Side-chain edits in a minibinder against spore coat protein Z

The target is spore coat protein Z from Chengkuizengella.

Target sequence: MGHFDRSICNCCVCPMQCVLKQLMEQQITIDFLRTTFGQITIPFTINRIEDFIVFTDQGNIAICQIVALGSIMDAEIKLKPIRKDFTGECVCCEDPMTNLLNSMKKEKISIPSSTITEATIEEVGEGIVLLRDLMTNTGAEFVIGIASTCQLDIVAPPI

Starting binder sequence: SELQEMVDFFEREAEEVIRNGGPRKAQVLERGLRLAEVAPKRGDEESAAFILRVYERVRRSPN

Predicted structure:
Amino acid sequence: MGHFDRSICNCCVCPMQCVLKQLMEQQITIDFLRTTFGQITIPFTINRIEDFIVFTDQGNIAICQIVALGSIMDAEIKLKPIRKDFTGECVCCEDPMTNLLNSMKKEKISIPSSTITEATIEEVGEGIVLLRDLMTNTGAEFVIGIASTCQLDIVAPPI
Amino acid sequence: SELQEMVDFFEREAEEVIRNGGPRKAQVLERGLRLAEVAPKRGDEESAAFILRVYERVRRSPN
Repeated sequence: MGHFDRSICNCCVCPMQCVLKQLMEQQITIDFLRTTFGQITIPFTINRIEDFIVFTDQGNIAICQIVALGSIMDAEIKLKPIRKDFTGECVCCEDPMTNLLNSMKKEKISIPSSTITEATIEEVGEGIVLLRDLMTNTGAEFVIGIASTCQLDIVAPPI
Repeated sequence: SELQEMVDFFEREAEEVIRNGGPRKAQVLERGLRLAEVAPKRGDEESAAFILRVYERVRRSPN
């Protein structure tokens, strides 16, 4: 269960935890991380995930703060299907961004606030966009990227 | 630089595998090959050579 209040939208935090668990199971090292407070470029491995905290060899990270991440290693990631039912008490704020990105599958975008200058949208799920061939403003390249649609503020054409 | 941080991390993981073994040997080898592909694209042939030397030490380790 692991949430502060059931009225708070779990579609922001639970999908990212699910993706991180898959990366951990595949022993994927994270080479790029953007949180709401900035970019972390020191590679790390995921040791454990518990109650929406990622425990790493470089420090512990609140999953709700993760905006985007990437790796030079490829991984097979399964995404939760996009939610289509609007009959609940809460419409998650990420639904518009999720729907926008889903309409743009296979297109290239930038996410300037996360220093991502180019990435191809490979797949979109509930709260999550899977990115392929991610490039940053320093010229660093990553094979895969994962971004939270709750945390994305601006999606733009490639720079 | 981000590349140098990744190379430094690879070296530390490699030395851990060489010294103590562990379940991550295959992953460390895979990361080494990926980094050896990346470094020349960034114009850093010295890192590429270094990465390959470290890679071979890991591959040959008895662990």

All structures and binding effects here are computed estimates that would need confirming by experiment.

If we introduce E5N into the starting binder, what we see is tighter predicted binding. In helix 1, E5 hydrogen-bonds to target T41. The shorter, neutral asparagine also does so, adds a bond to that residue's backbone and rests against target I42, which may give a closer fit to this loop. This mutant becomes the current lead.

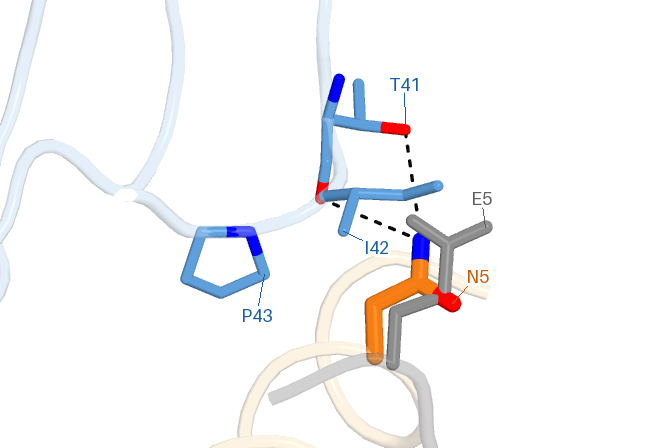
E5N beside target T41, I42 and P43, with the old side chain in gray, the new one in orange and target residues in blue. In every panel, a dashed line is a polar contact in that particular model; the text counts only contacts that most of the models share.

Here's the takeaway for E13V: predicted binding deteriorates sharply. Binder E13, in helix 1, only grazes target T29 and T45, yet with valine the binder cannot be placed reliably. Such light contacts do not explain the loss, though valine's low helix propensity may contribute. The edit is dropped.

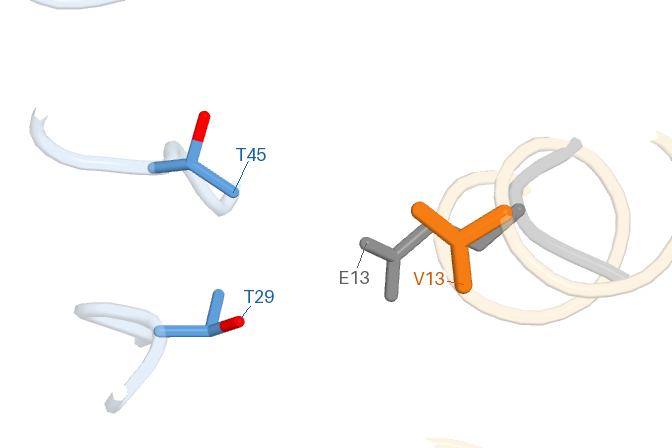
E13V near target T29 and T45.

Relative to the current lead, M6Y is predicted to strongly disfavor complex formation. Binder M6 reaches from helix 1 to target D31, P43 and I72, whereas the mutant has no dependable bound structure. A rigid aromatic ring may not fit where flexible methionine does.

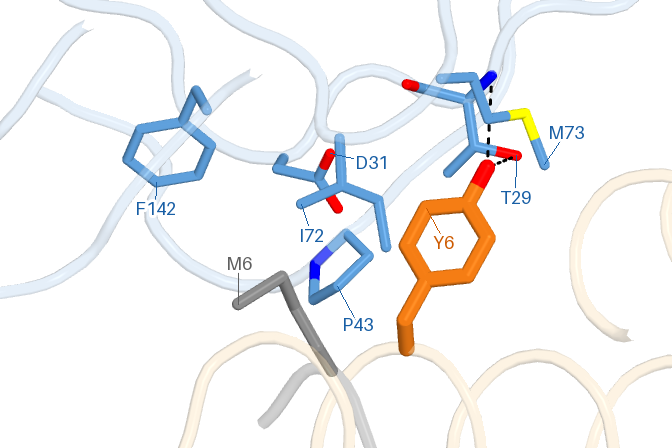
M6Y among target D31, P43, I72 and F142.

With F9M, we can expect looser binding. In helix 1, F9 lies against target T29 and P43. Methionine keeps target P43 but trades T29 for F44, and binder R34 loses its hydrogen bond to the backbone of target I72. A flat ring may hold this region in place better, and the lead keeps F9.

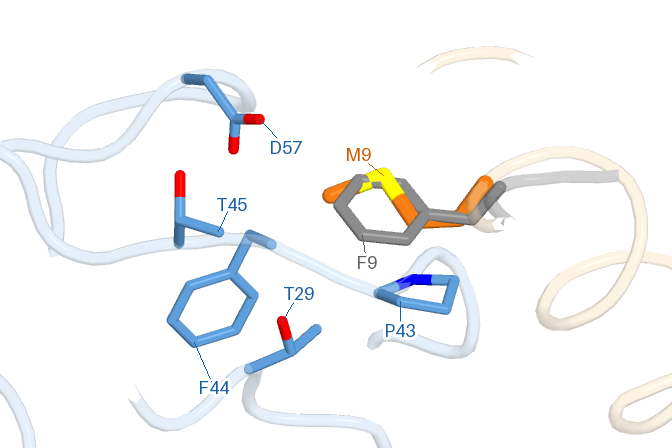
F9M with target T29, P43 and F44.

The takeaway for M6A is that modelled binding deteriorates greatly. Alanine is probably too short to reach target D31, P43 and I72 as methionine does, and no convincing complex emerges. Shrinking this side chain appears to be no more acceptable than enlarging it.

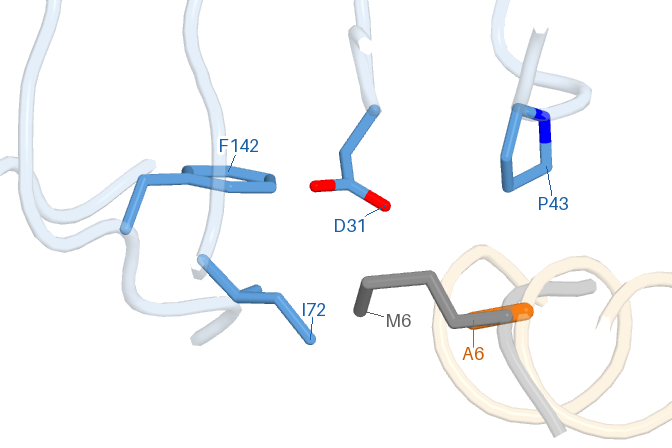
M6A facing target D31, P43 and I72.

Compared with the current lead, M6R is computed to disfavor the complex heavily. Arginine is long and flexible like methionine, but it yields no trustworthy placement, even with acidic target D31 nearby. Its bulky, charged tip may be hard to accommodate beside nonpolar target P43 and I72, so M6 stays.

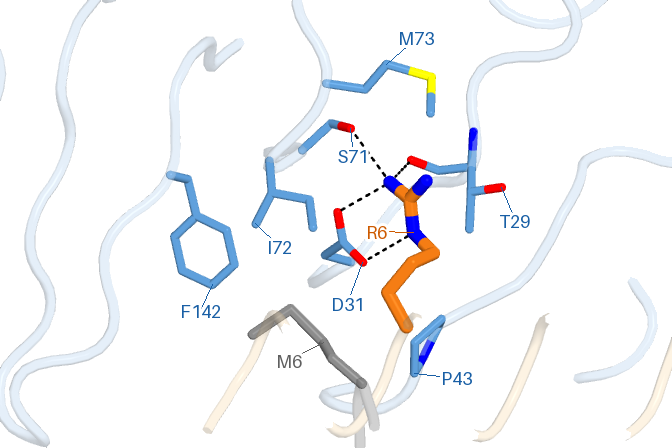
M6R surrounded by target D31, P43, I72 and M73.

If we introduce R42W, predicted binding stays about level. Binder R42, in helix 2, just brushes target T138, G139 and A140. Tryptophan lies against target A140 and E141 and hydrogen-bonds to the G139 backbone, but binder N5 and R34 lose their bonds to the target backbone. The gains and losses may cancel, and the edit is not kept.

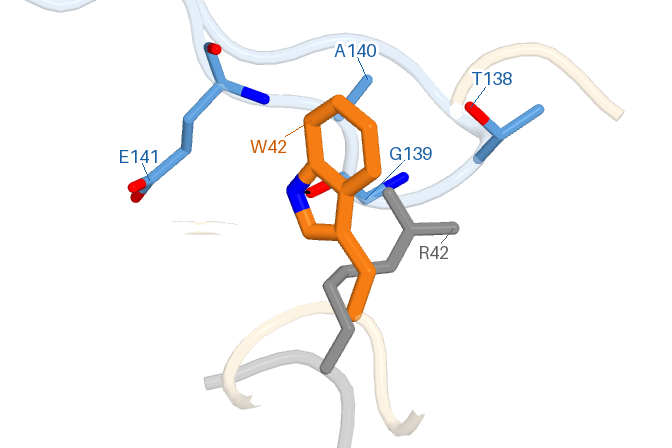
R42W alongside target T138, G139, A140 and E141.

For L35Q, the takeaway is that computed binding holds steady. Either side chain at this helix 2 position meets target I72. Binder E2, L3 and N5 gain contacts with target T136, A140 and T41, respectively, while binder M6 loses target I72 and binder Q27 loses the target's own Q27. This looks like an even exchange, and the lead retains leucine.

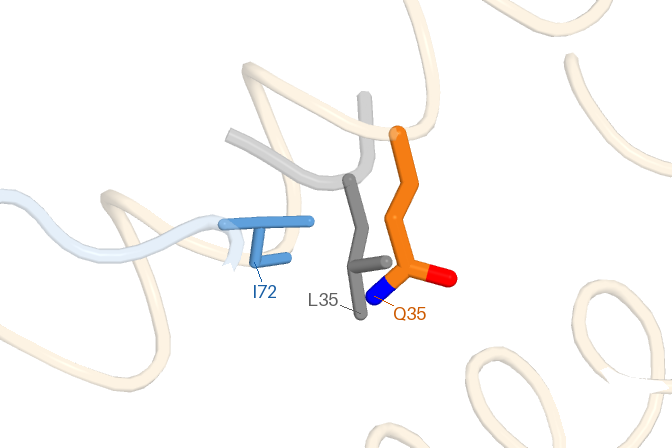
L35Q next to target I72.

Relative to the current lead, R24L seems to disfavor the modelled complex. From helix 2, R24 hydrogen-bonds to target T29 and the backbone of target Q27, while leucine merely leans on the latter residue. Binder Q27 and R42 gain bonds to the target backbone, but these apparently do not make up for arginine's polar contacts. R24 stays.

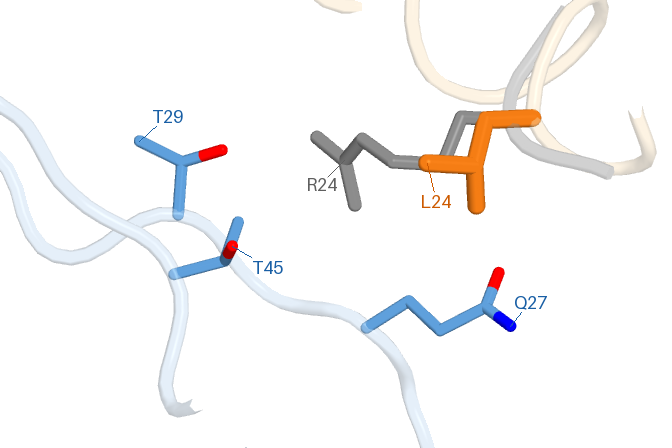
R24L near target Q27, T29 and T45.

If we introduce R31N and R42L together, we see much looser predicted binding. In helix 2, R31 forms a salt bridge with target D31 and lies along target T29, I72 and M73, while binder R42 hardly reaches the target. The mutant finds no reliable binding position. Losing R31 is the likelier cause, but the paired edits cannot be separated, and both are dropped.

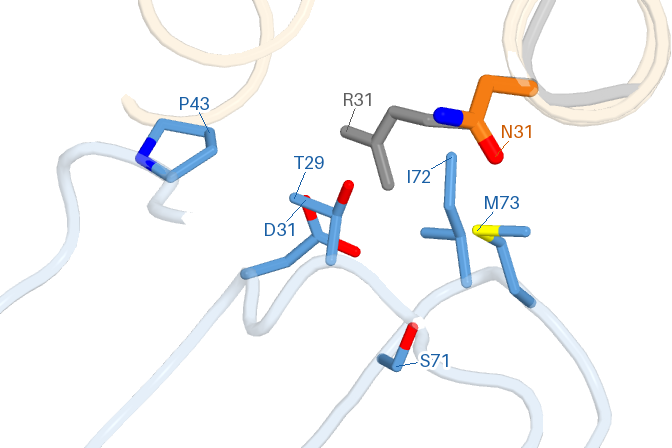
R31N near target T29, D31, I72 and M73, with the mutant laid onto the earlier design's pose.

Here's the takeaway for F9L: predicted binding falls steeply. Leucine keeps the contact with target P43 but gives up target T29. Binder R24 also loses its hydrogen bond to target T29, and binder R34 its bond to the backbone of target I72. As with methionine, hydrophobicity alone seems insufficient here.

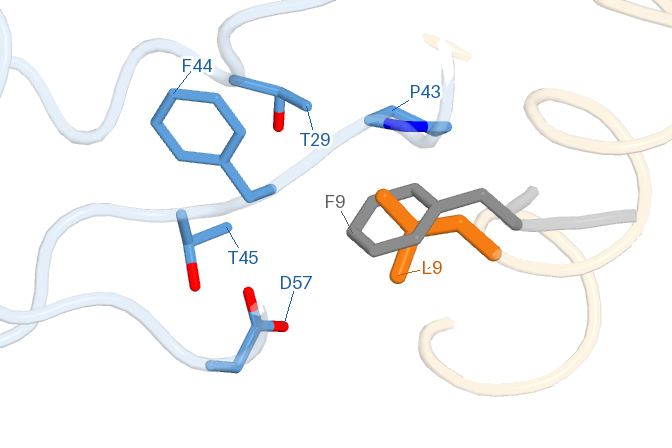
F9L with target T29, P43 and F44.

Against the current lead, F9H is predicted to favor complex formation. Histidine gives up target T29, but keeps a flat ring against target P43 and adds a hydrogen bond to target D57, which phenylalanine's side chain cannot make. Binder R34 also gains contact with target M73. A polar ring plausibly suits this partly acidic patch, and H9 joins N5 in the lead.

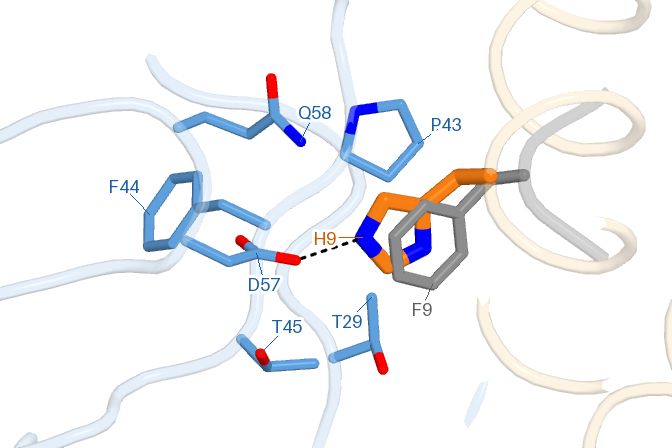
F9H beside target T29, P43 and D57.

With H9N and Q27L together, we can expect far looser binding. In the lead, H9 engages target P43 and D57, and binder Q27 in helix 2 touches target Q27. The mutant has no credible bound arrangement. Asparagine's lack of a ring could matter, but either edit may be responsible, and neither is kept.

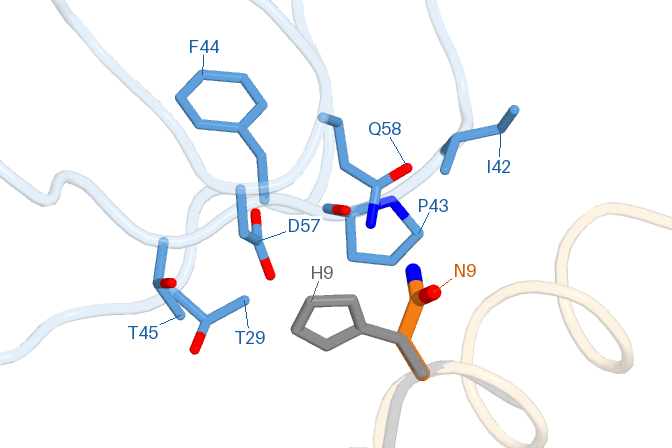
H9N near target P43, F44 and D57, with the mutant overlaid on the earlier design's pose.

The takeaway for E30K is that predicted binding improves. In helix 2, E30 rests on target M73, which lysine only skims, so the contacts do not explain the gain. Reversing the charge might suit a target with more acidic than basic residues. K30 is carried forward.

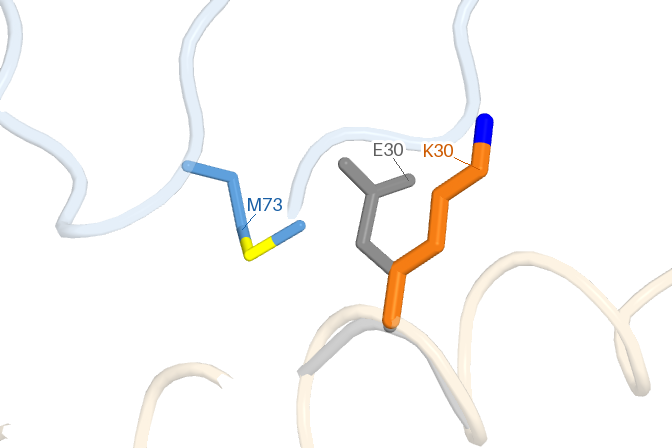
E30K next to target M73.

Relative to the current lead, E13Q with I51V seems to favor the modelled complex. Where binder E13 only grazes target T29 and T45, glutamine hydrogen-bonds to target D57, and binder M6 gains contact with target F142. Binder position 51, in helix 3, has no lasting target contact with either side chain. Replacing an acid with an amide near target D57 is a plausible benefit, although neither edit is tested alone. Both enter the lead.

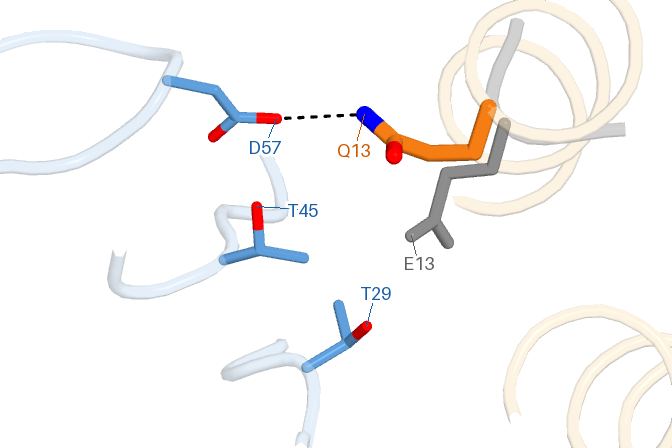
E13Q with target T29, T45 and D57.

If we introduce H9F, restoring the starting residue, what we see is much looser predicted binding. Phenylalanine keeps target P43 and F44 and adds T29 and T45, but forfeits the hydrogen bond to target D57. Binder M6 and R34 also lose target F142 and M73, respectively. The polar bond appears to be worth more than broader packing, so H9 stays.

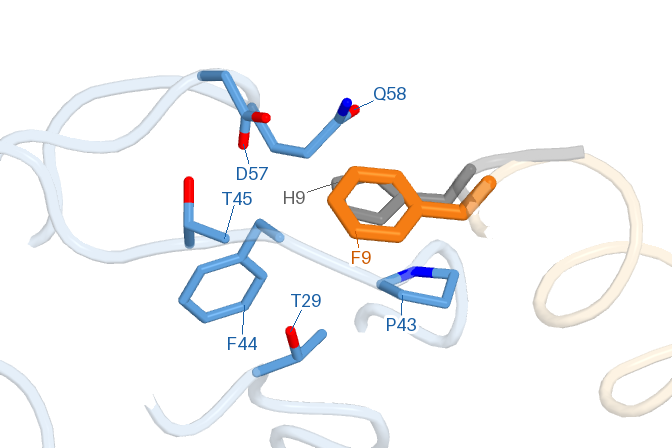
H9F among target T29, P43, F44, T45 and D57.

Here's the takeaway for R31F: computed binding deteriorates severely. Phenylalanine could in principle cover target T29, I72 and M73 as arginine does, but it cannot form the salt bridge to target D31, and no well-defined complex results. This single edit suggests that arginine's charge, its flexible reach or both are needed.

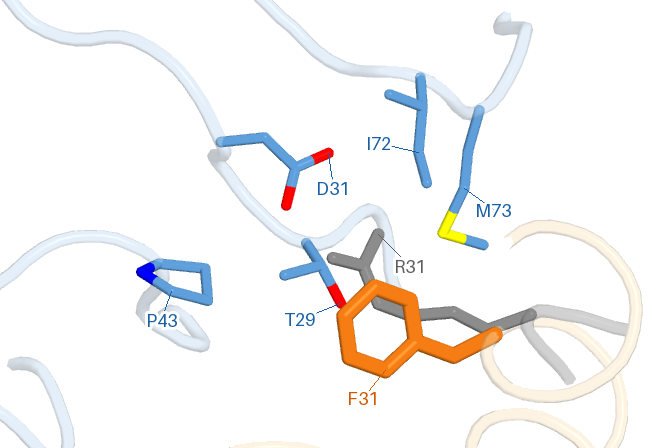
R31F facing target T29, D31, I72 and M73.

The best design overall carries E5N, F9H, E13Q, E30K and I51V. It is predicted to bind far better than the starting binder, and its interface is modelled with confidence.

Final binder sequence: SELQNMVDHFERQAEEVIRNGGPRKAQVLKRGLRLAEVAPKRGDEESAAFVLRVYERVRRSPN

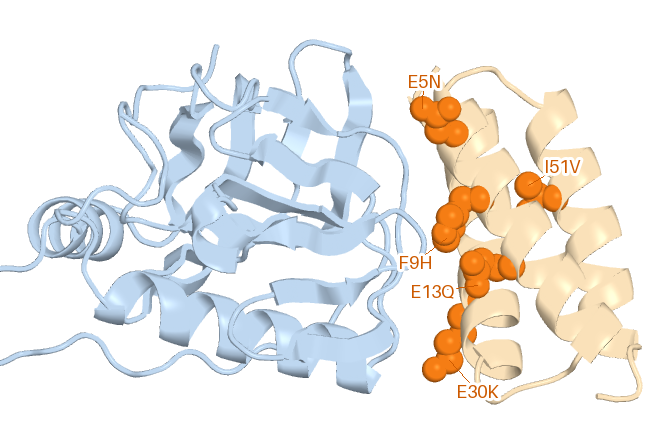
The whole final complex, with the target in pale blue, the binder in pale orange and side chains that differ from the start as orange spheres.

Against this target, the predictions favor a binder whose first two helices combine close packing with polar partners for target D31 and D57. On helix 1, they favor flexible methionine at position 6, against target D31, P43, I72 and F142, and histidine at position 9, whose ring meets target P43 and F44 while bonding to D57. Neutral amides suit position 5, beside target I42, and probably position 13, near target D57, though Q13 is only seen together with V51.

On helix 2, the predictions favor arginine at position 31 for the salt bridge with target D31, arginine over leucine at position 24, and lysine over glutamate at position 30. Binder R34 and L35 cover target I72, with glutamine tolerated at position 35 and tryptophan at position 42.

The predictions argue against tiny, aromatic or positively charged replacements for binder M6, nonpolar replacements for H9, valine at position 13 and the loss of R31. Extra contacts alone are a poor guide, since an edit that adds them in one place can undo hydrogen bonds in another.